Designing a minibinder against a Bacillales DinB family protein

The binder covered a largely helical surface of its target, a DinB family protein from Bacillales, with histidines in the middle, arginines along one side and a tyrosine among leucines on the other. The starting design was an 87-residue minibinder with three helices. All structures and effects on binding described here were computed from modelled complexes, not measured.

Target: MLNKFDELKNRMLKALAQMTDEQVNWRPGNTGHSVSTLIRHINGNIMERIHKGICNGDYTRNREEEFRPVYVSNADIEQMVMDQFQFVIDTIREMSEESLLETQLVRGRERTNVEILHQCAAHFSEHMGQILYIAKLCLKDEYTSTSI

Starting binder: HNELGLSPEELAELEREYAEYRRARREIMELLPRFKQAVAAGDEEEIQAAVLRINEIQMKIDDYEEPDDVLAEFNEALEAHIDAPDQ

The predicted pose of the binder on its target:
Amino acid sequence: MLNKFDELKNRMLKALAQMTDEQVNWRPGNTGHSVSTLIRHINGNIMERIHKGICNGDYTRNREEEFRPVYVSNADIEQMVMDQFQFVIDTIREMSEESLLETQLVRGRERTNVEILHQCAAHFSEHMGQILYIAKLCLKDEYTSTSI
Amino acid sequence: HNELGLSPEELAELEREYAEYRRARREIMELLPRFKQAVAAGDEEEIQAAVLRINEIQMKIDDYEEPDDVLAEFNEALEAHIDAPDQ
């Protein structure tokens, strides 16, 4: 689990390092979601499921605002990825076996914290695939693989 | 009976979200074999059309109770394509 979140962080940062401010805000077609939007959505999910759900922090999610086109710099998005994935990694490292088995309600069903973390990893992997594909579209021949 | 104690507006919102989820999932189920065929054929226009359509609709699947195996399978194929060496 920790290895997966570290991989996600590193691959996203490698993609962002190749992109300009304009490219991270580029929206495929009229209805597509930019790299910056997908990362802001990942951040909202981390805040809802982990900061609020596992760590009992304060957060009021506005999912619709995560998908609203907002121009953000590449530097700010890179910092968001670094900060949020480090928070996830640190949280998991500090959790006891008992804490991992504690439950919370997600859409009316009980979920253990470990189940929630696995779902987050899968969810963020799906967005990473989109992020990498958009980066490849923008960079074309200049794109450098993030799996290395 | 309203087991969750939700207002009529809250119930309607849940029902609408679930209908959107089911429609999006069905579309991804249809896109998956076409995407795999496009990857095998090197049909970059079809690859792009499928991926960008997923980009548009996958948010309807997000945060639902169970991991969606169809979207996970699509993403596995997409990552393999992205990571493959260029010809």

A script chose the edits, all of them in the binder. Each candidate was built from and compared with the template, meaning the best design up to that point.

1. With p.Glu56Pro and p.Ile82Pro, the modelled interface deteriorated severely, and the template was kept. Glu56, in helix 2, had hydrogen-bonded to the target's Thr31, while Ile82, in helix 3, had rested against the target's Leu132, Tyr133 and Tyr143. The candidate could not be placed reliably on the target. Proline lacks the amide hydrogen that sustains a helix, so either edit may have distorted a binding helix.

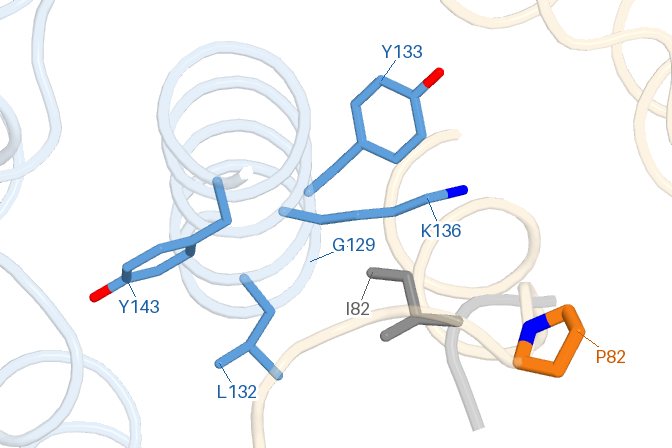
The p.Ile82Pro edit near target Leu132, Tyr133 and Tyr143, with the old side chain gray, the new one orange and target residues blue. Here and below, any dashes link polar atoms that lie close in one sampled model; the discussion ignores those that don't recur across predictions.

2. Combining p.Asn75Gly, p.Ile82Leu and p.Asp83Asn in helix 3 gave a poorer predicted binder, which was dropped. Gly75 lost asparagine's hydrogen bond to the backbone of target Ser125, Leu82 no longer reached target Tyr143, and neutral Asn83 gave up the salt bridge to target Arg11. The binder's Glu79 picked up that arginine but also came close to the target's Glu7, a like charge. Any of these changes could have contributed.

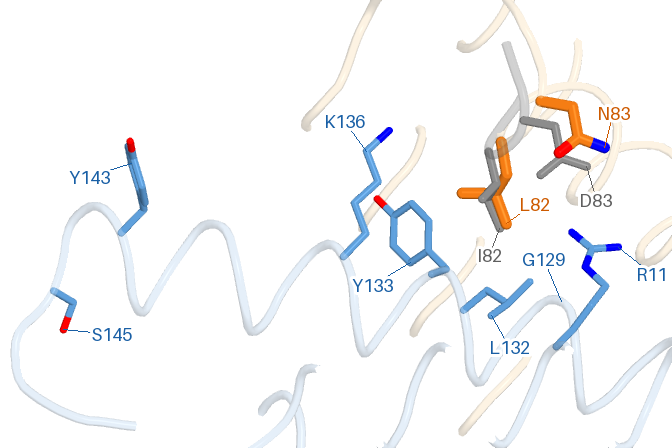
The p.Ile82Leu and p.Asp83Asn edits with target Arg11, Leu132, Tyr133 and Tyr143.

3. The candidate carrying p.Asn55Gln, p.Glu65Tyr and p.Leu78Val underperformed badly in silico and was discarded. In helix 2, Gln55 kept a hydrogen bond to the backbone of target His33 but lost the one to target Gln130. Tyr65, in the following loop, lacked the former backbone bond to target Gln119. Val78 only grazed the target's Gly129 and Tyr133, where leucine had fitted, perhaps because valine is too short to fill the space beside a glycine.

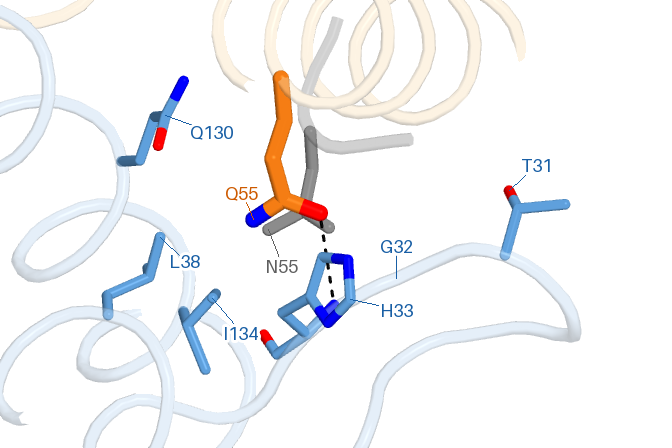
The p.Asn55Gln edit with target Gly32, His33 and Gln130.

4. Together, p.Val51Ala and p.Asp83Phe were predicted to be highly damaging, so the template stood. Ala51, in helix 2, still met target Tyr133, though with less hydrocarbon to offer. Phe83 exchanged the salt bridge for contact with the target's Arg11, Leu132 and Ser147. The binder's Glu79 again paired with the arginine, but its Glu65, Asn75 and Ile82 each lost an interaction, suggesting a disturbance beyond the edited sites.

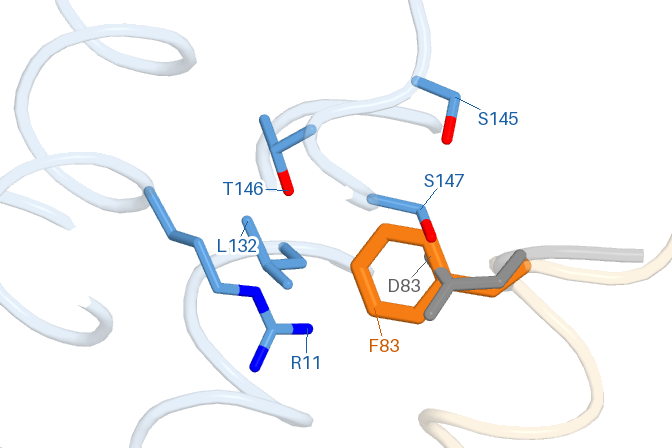
The p.Asp83Phe edit with target Arg11, Leu132 and Ser147.

5. A large predicted loss followed p.Glu17Phe, p.Met59Phe and p.Leu78Met, and none was retained. Phe17 could not maintain the salt bridge from helix 1 to target Arg107. In helix 2, Phe59 extended methionine's contact with target Phe67 to His33, Leu38, His41 and His127, while Met78 kept leucine's partners. The binder's Gln48, however, came away from target Tyr133. The added aromatic contacts may have been outweighed by these losses, or the ring may itself have fitted poorly.

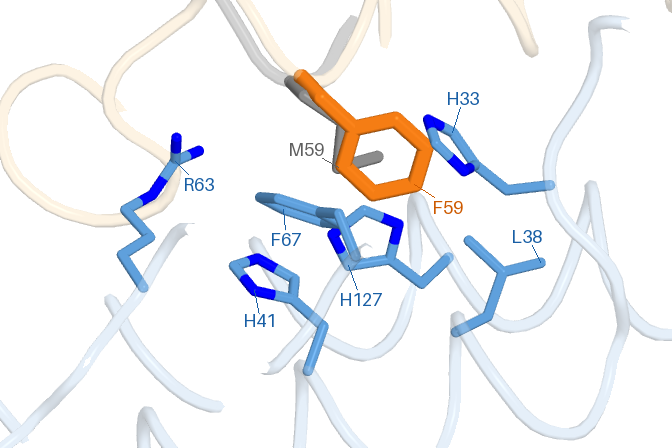
The p.Met59Phe edit among target His33, Leu38, His41, Phe67 and His127.

6. The pair p.Asp62Ser and p.Glu79Asp made a much poorer predicted binder and was set aside. Asp62, late in helix 2, had hydrogen-bonded to the target's His41 and His127 and formed a salt bridge with its Arg63. Serine kept hydrogen bonds to His41 and Arg63 but lost both the charge and the His127 bond. Since Asp79 actually gained a salt bridge to target Arg11, removing the central carboxylate seemed the likelier cause.

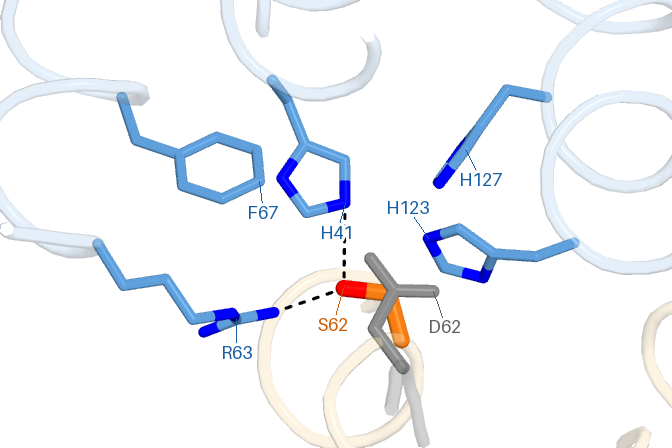
The p.Asp62Ser edit with target His41, Arg63, His123 and His127.

7. When p.Met59Val, p.Asp63Asn and p.Glu66Leu were introduced, the modelled interface deteriorated sharply, leaving the template in place. Val59 preserved methionine's contacts. Asn63, near the end of helix 2, lost aspartate's salt bridges to target Arg61 and Arg63 and its hydrogen bond to target Asn45. In the adjoining loop, Leu66 forfeited the salt bridge to target Arg109. Taking negative charge away from so basic a surface was a plausible explanation.

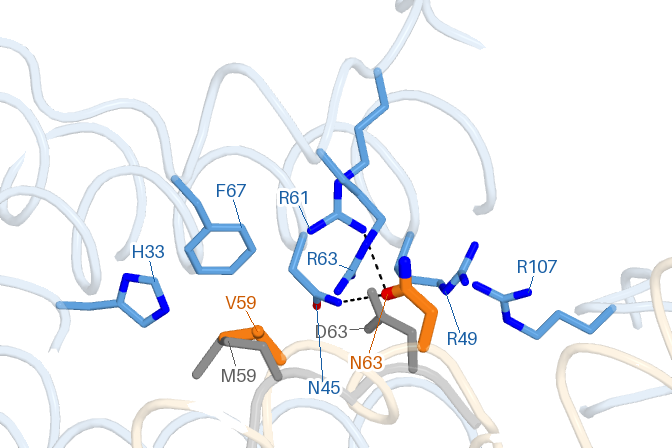
The p.Asp63Asn and p.Met59Val edits with target Asn45, Arg61, Arg63 and Phe67.

8. The edits p.Leu52Met and p.Asp83Gly underperformed in silico and went no further. Met52, in helix 2, kept leucine's contact with target Pro28 and added target Tyr133. Gly83 had no side chain for target Arg11, which paired with the binder's Glu79 instead. The binder also lost hydrogen bonds from Asn55 and Asn75. Glycine may have loosened the end of helix 3, although the methionine could not be excluded as the cause.

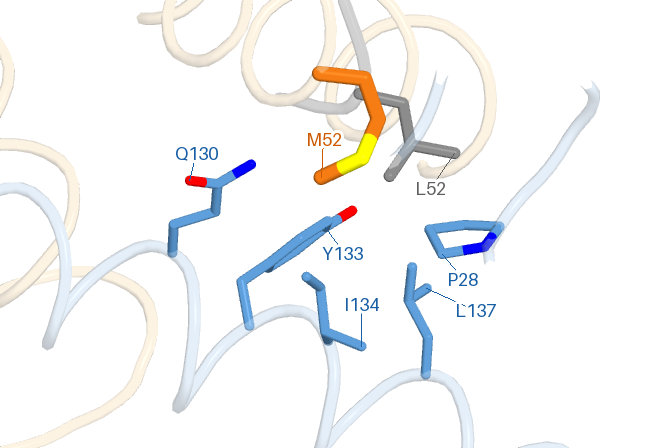
The p.Leu52Met edit with target Pro28 and Tyr133.

9. With p.Asn55Gly and p.Gln58Met, both in helix 2, the modelled interface improved, and this candidate became the template. Gly55 surrendered asparagine's hydrogen bonds to the target's His33 and Gln130, while Met58 lay against target Glu126, which glutamine had only brushed. The binder's Met59 now reached target His33 and Leu38, and its Glu79 paired with target Arg11. Removing the side chain at 55 may have let the helix settle more closely, though neither edit was tested alone.

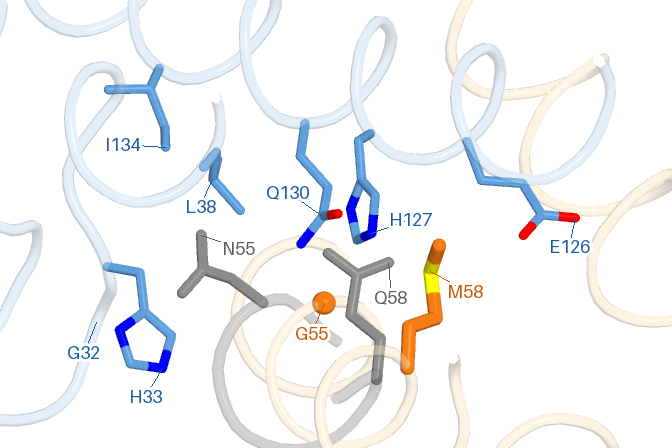
The p.Asn55Gly and p.Gln58Met edits with target His33, Leu38, Glu126 and Gln130.

10. Adding p.Leu52Gln and p.Pro67Glu produced a predicted loss, and both were rejected. Polar Gln52 scarcely reached target Pro28, whose nonpolar ring had suited leucine. Glu67, in the loop before helix 3, made fuller contact with target Gln119 than proline had in this template. The weakened hydrophobic contact, or the loss of proline's restraint on the loop, may have cost more than that was worth.

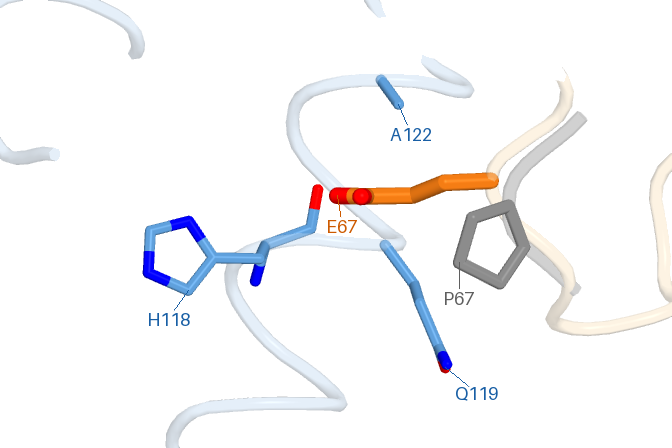
The p.Pro67Glu edit with target His118, Gln119 and Ala122.

11. The combination of p.Tyr18Arg, p.Met58Asn and p.Glu65Gly was predicted to be advantageous and became the new template, with Gly55 carried along. Arg18 reached from helix 1 to hydrogen-bond with the backbone of target Arg107, where tyrosine had made no lasting contact. Asn58 turned methionine's contact with target Glu126 into a hydrogen bond. Gly65 gave up a salt bridge that glutamate had formed with target Arg49 in the preceding template, but restored the backbone bond to target Gln119, possibly by letting the loop turn more freely. The binder's Val51 and Asp62 also gained backbone hydrogen bonds, and no single edit could be credited.

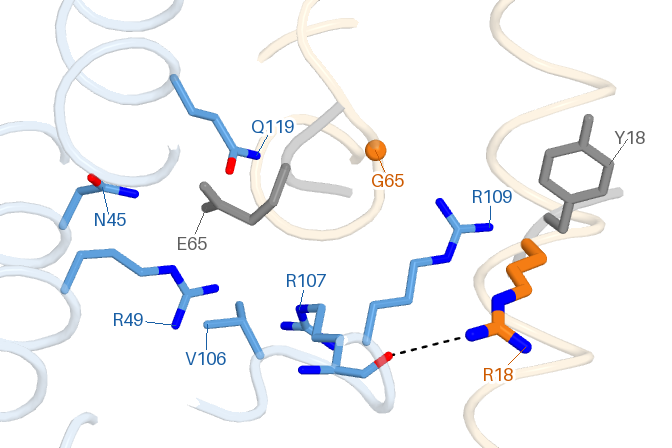
The p.Glu65Gly and p.Tyr18Arg edits with target Arg49, Arg107 and Gln119.

12. A poorer predicted binder resulted from p.Glu3Tyr, p.Leu71Phe and p.Leu78Met, so the template was unchanged. Tyr3, near the N terminus, gained contact with the target's Gly108 and Arg109, and Phe71 sat against target Glu126 as leucine had. Met78 kept target Gly129 but lost Tyr133. That loss may have mattered, but with interactions also gained elsewhere, the contacts offered only a partial explanation.

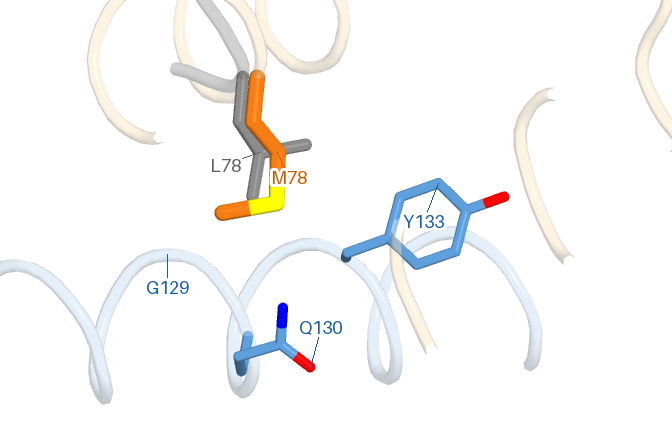
The p.Leu78Met edit with target Gly129, Gln130 and Tyr133.

13. The set p.Val51Met, p.Met59His and p.Asp63Leu brought a steep predicted loss and was abandoned. Met51 stayed against target Tyr133 but lost the backbone bond to target Gln130. His59 hydrogen-bonded to target Glu64 while withdrawing from Leu38, His41 and His127, which methionine had reached in this template. Leu63 lost aspartate's whole polar network, including the salt bridges to target Arg61 and Arg63. The binder shifted, and its Glu17 lost the salt bridge to target Arg107, consistent with helix 2 being less well anchored.

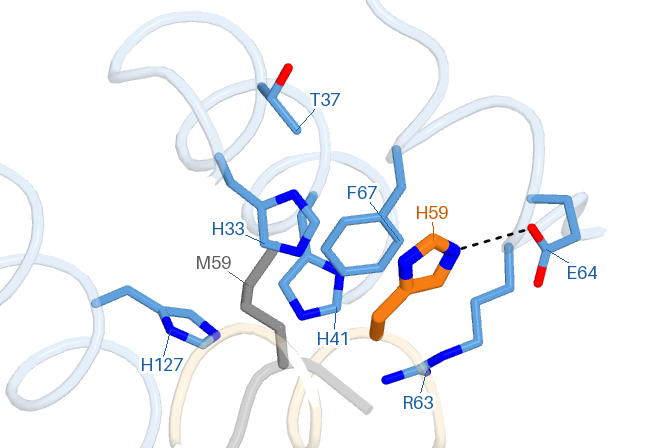
The p.Met59His edit with target His33, His41, Glu64, Phe67 and His127.

14. With p.Glu3Met, p.Arg18Lys and p.Asp83Val, the candidate underperformed in silico and was not kept. Position 3 had little contact to lose. Lys18 retained the positive charge but not the hydrogen bond to the backbone of target Arg107, perhaps for want of arginine's reach and guanidinium group. Val83 could not pair with target Arg11, and the binder's Gly65 lost its bond to target Gln119.

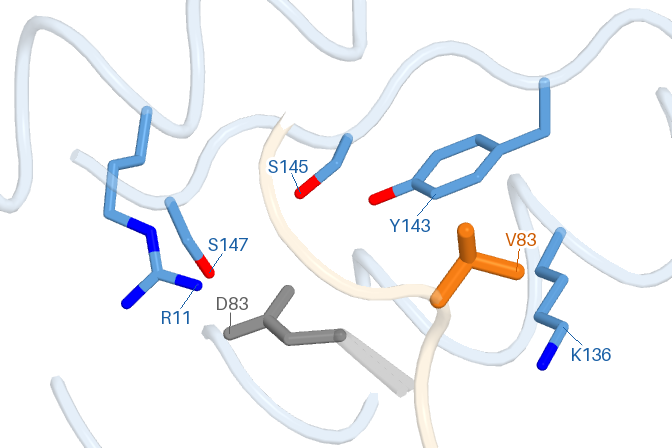
The p.Asp83Val edit with target Arg11, Lys136 and Ser145.

15. The edits p.Glu3Asn and p.Gln48Trp were predicted to be severely damaging, and the template remained. Asn3 lost only a fleeting contact with target Gly108. Trp48, in helix 2, kept glutamine's interactions with the target's Tyr133 and Leu137 and added Pro28. The contacts did not explain so large a loss, although the bulky indole may have been hard to accommodate.

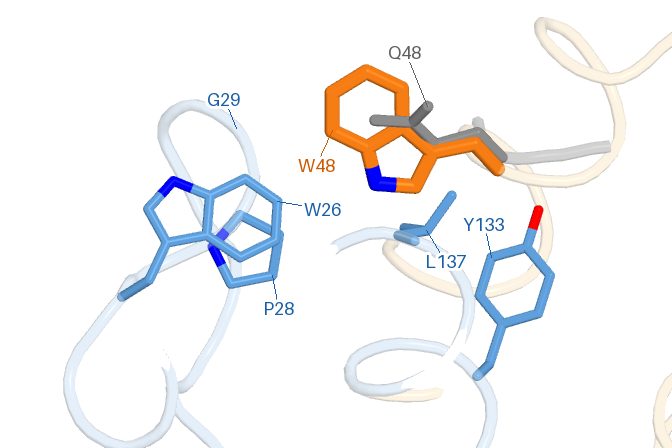
The p.Gln48Trp edit with target Pro28, Tyr133 and Leu137.

16. The modelled interface deteriorated with p.Leu4Ile and p.Asp83Leu, and neither was adopted. Near the N terminus, Ile4 lost a marginal contact with target Leu105. Leu83 found no stable partner in place of target Arg11, and the bond between binder Gly65 and target Gln119 disappeared again. The missing salt bridge was the more obvious local cost.

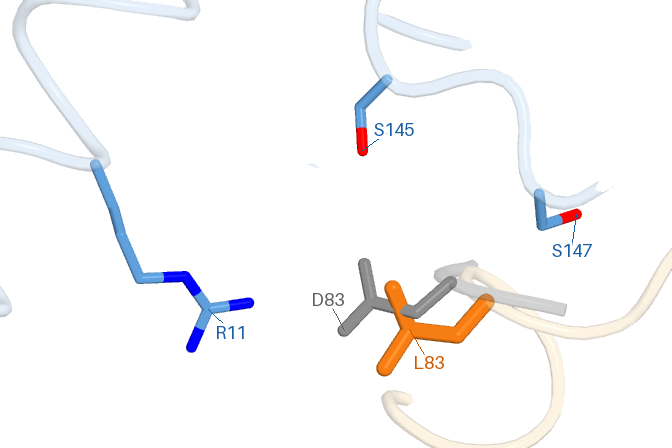
The p.Asp83Leu edit with target Arg11, Ser145 and Ser147.

17. Making p.Val51Thr, p.Asn75Ser and p.Asp83Gln led to a predicted loss, and the template held. Thr51 still touched target Tyr133 but lost the backbone bond to target Gln130, and the shorter Ser75 no longer bonded to target Ser125. Gln83 traded the Arg11 salt bridge for a hydrogen bond to target Ser145. The binder's Asn58 also lost its bond to target Glu126, so these modest changes seemed to erode polar contacts across both helices.

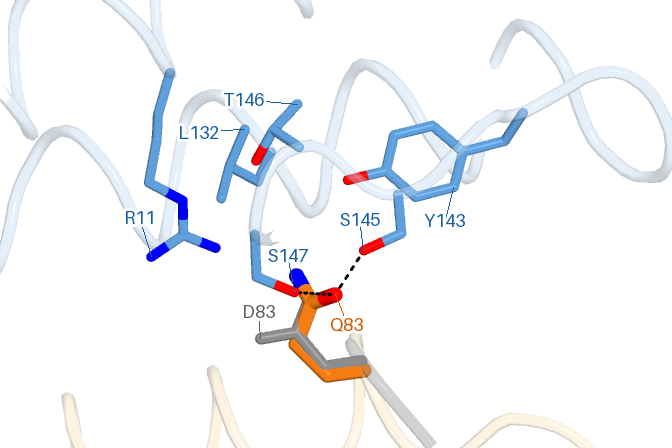
The p.Asp83Gln edit with target Arg11 and Ser145.

The best design was candidate 11, which differed from the start by p.Tyr18Arg, p.Asn55Gly, p.Gln58Asn and p.Glu65Gly. It outperformed the starting design in silico, and its interface was predicted with confidence.

Final binder: HNELGLSPEELAELERERAEYRRARREIMELLPRFKQAVAAGDEEEIQAAVLRIGEINMKIDDYGEPDDVLAEFNEALEAHIDAPDQ

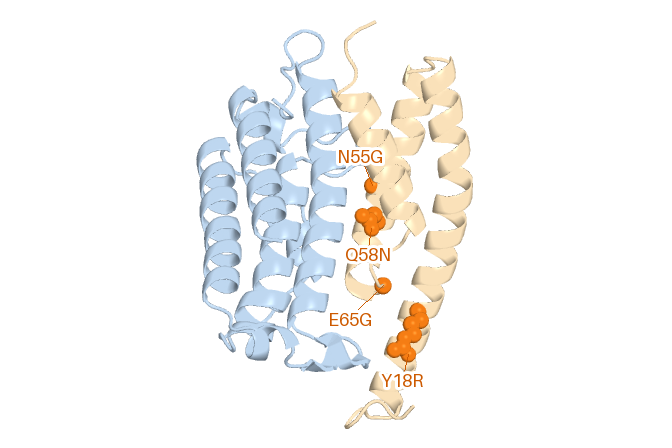
The final complex, with the target pale blue, the binder pale orange and side chains that differ from the start shown as orange spheres.

Because edits always came in groups, the preferences at individual positions remained inferences. Above all, the predictions favored carboxylates facing the target's histidines and arginines: Asp62 at His41, His127 and Arg63, Asp63 at Arg61 and Arg63, Glu66 at Arg109 and Arg111, and Glu17 at Arg107. They also favored Asp83, alongside Glu79, at target Arg11, since every candidate that replaced it fared worse.

For nonpolar contact, the predictions favored the binder's flexible Met59 among target His33, Leu38 and Phe67, Leu52 against target Pro28, and Ile47, Val51, Leu78 and Ile82 around target Tyr133, with Gln48 beside them. Glycine suited binder positions 55 and 65, while Arg18, Asn58 and Asn75 supplied hydrogen bonds to the target's Arg107, Glu126 and Ser125, respectively. The models argued against prolines within the binding helices, neutralizing the acids that face the target's arginines, and adding large aromatic side chains merely to enlarge the contact surface.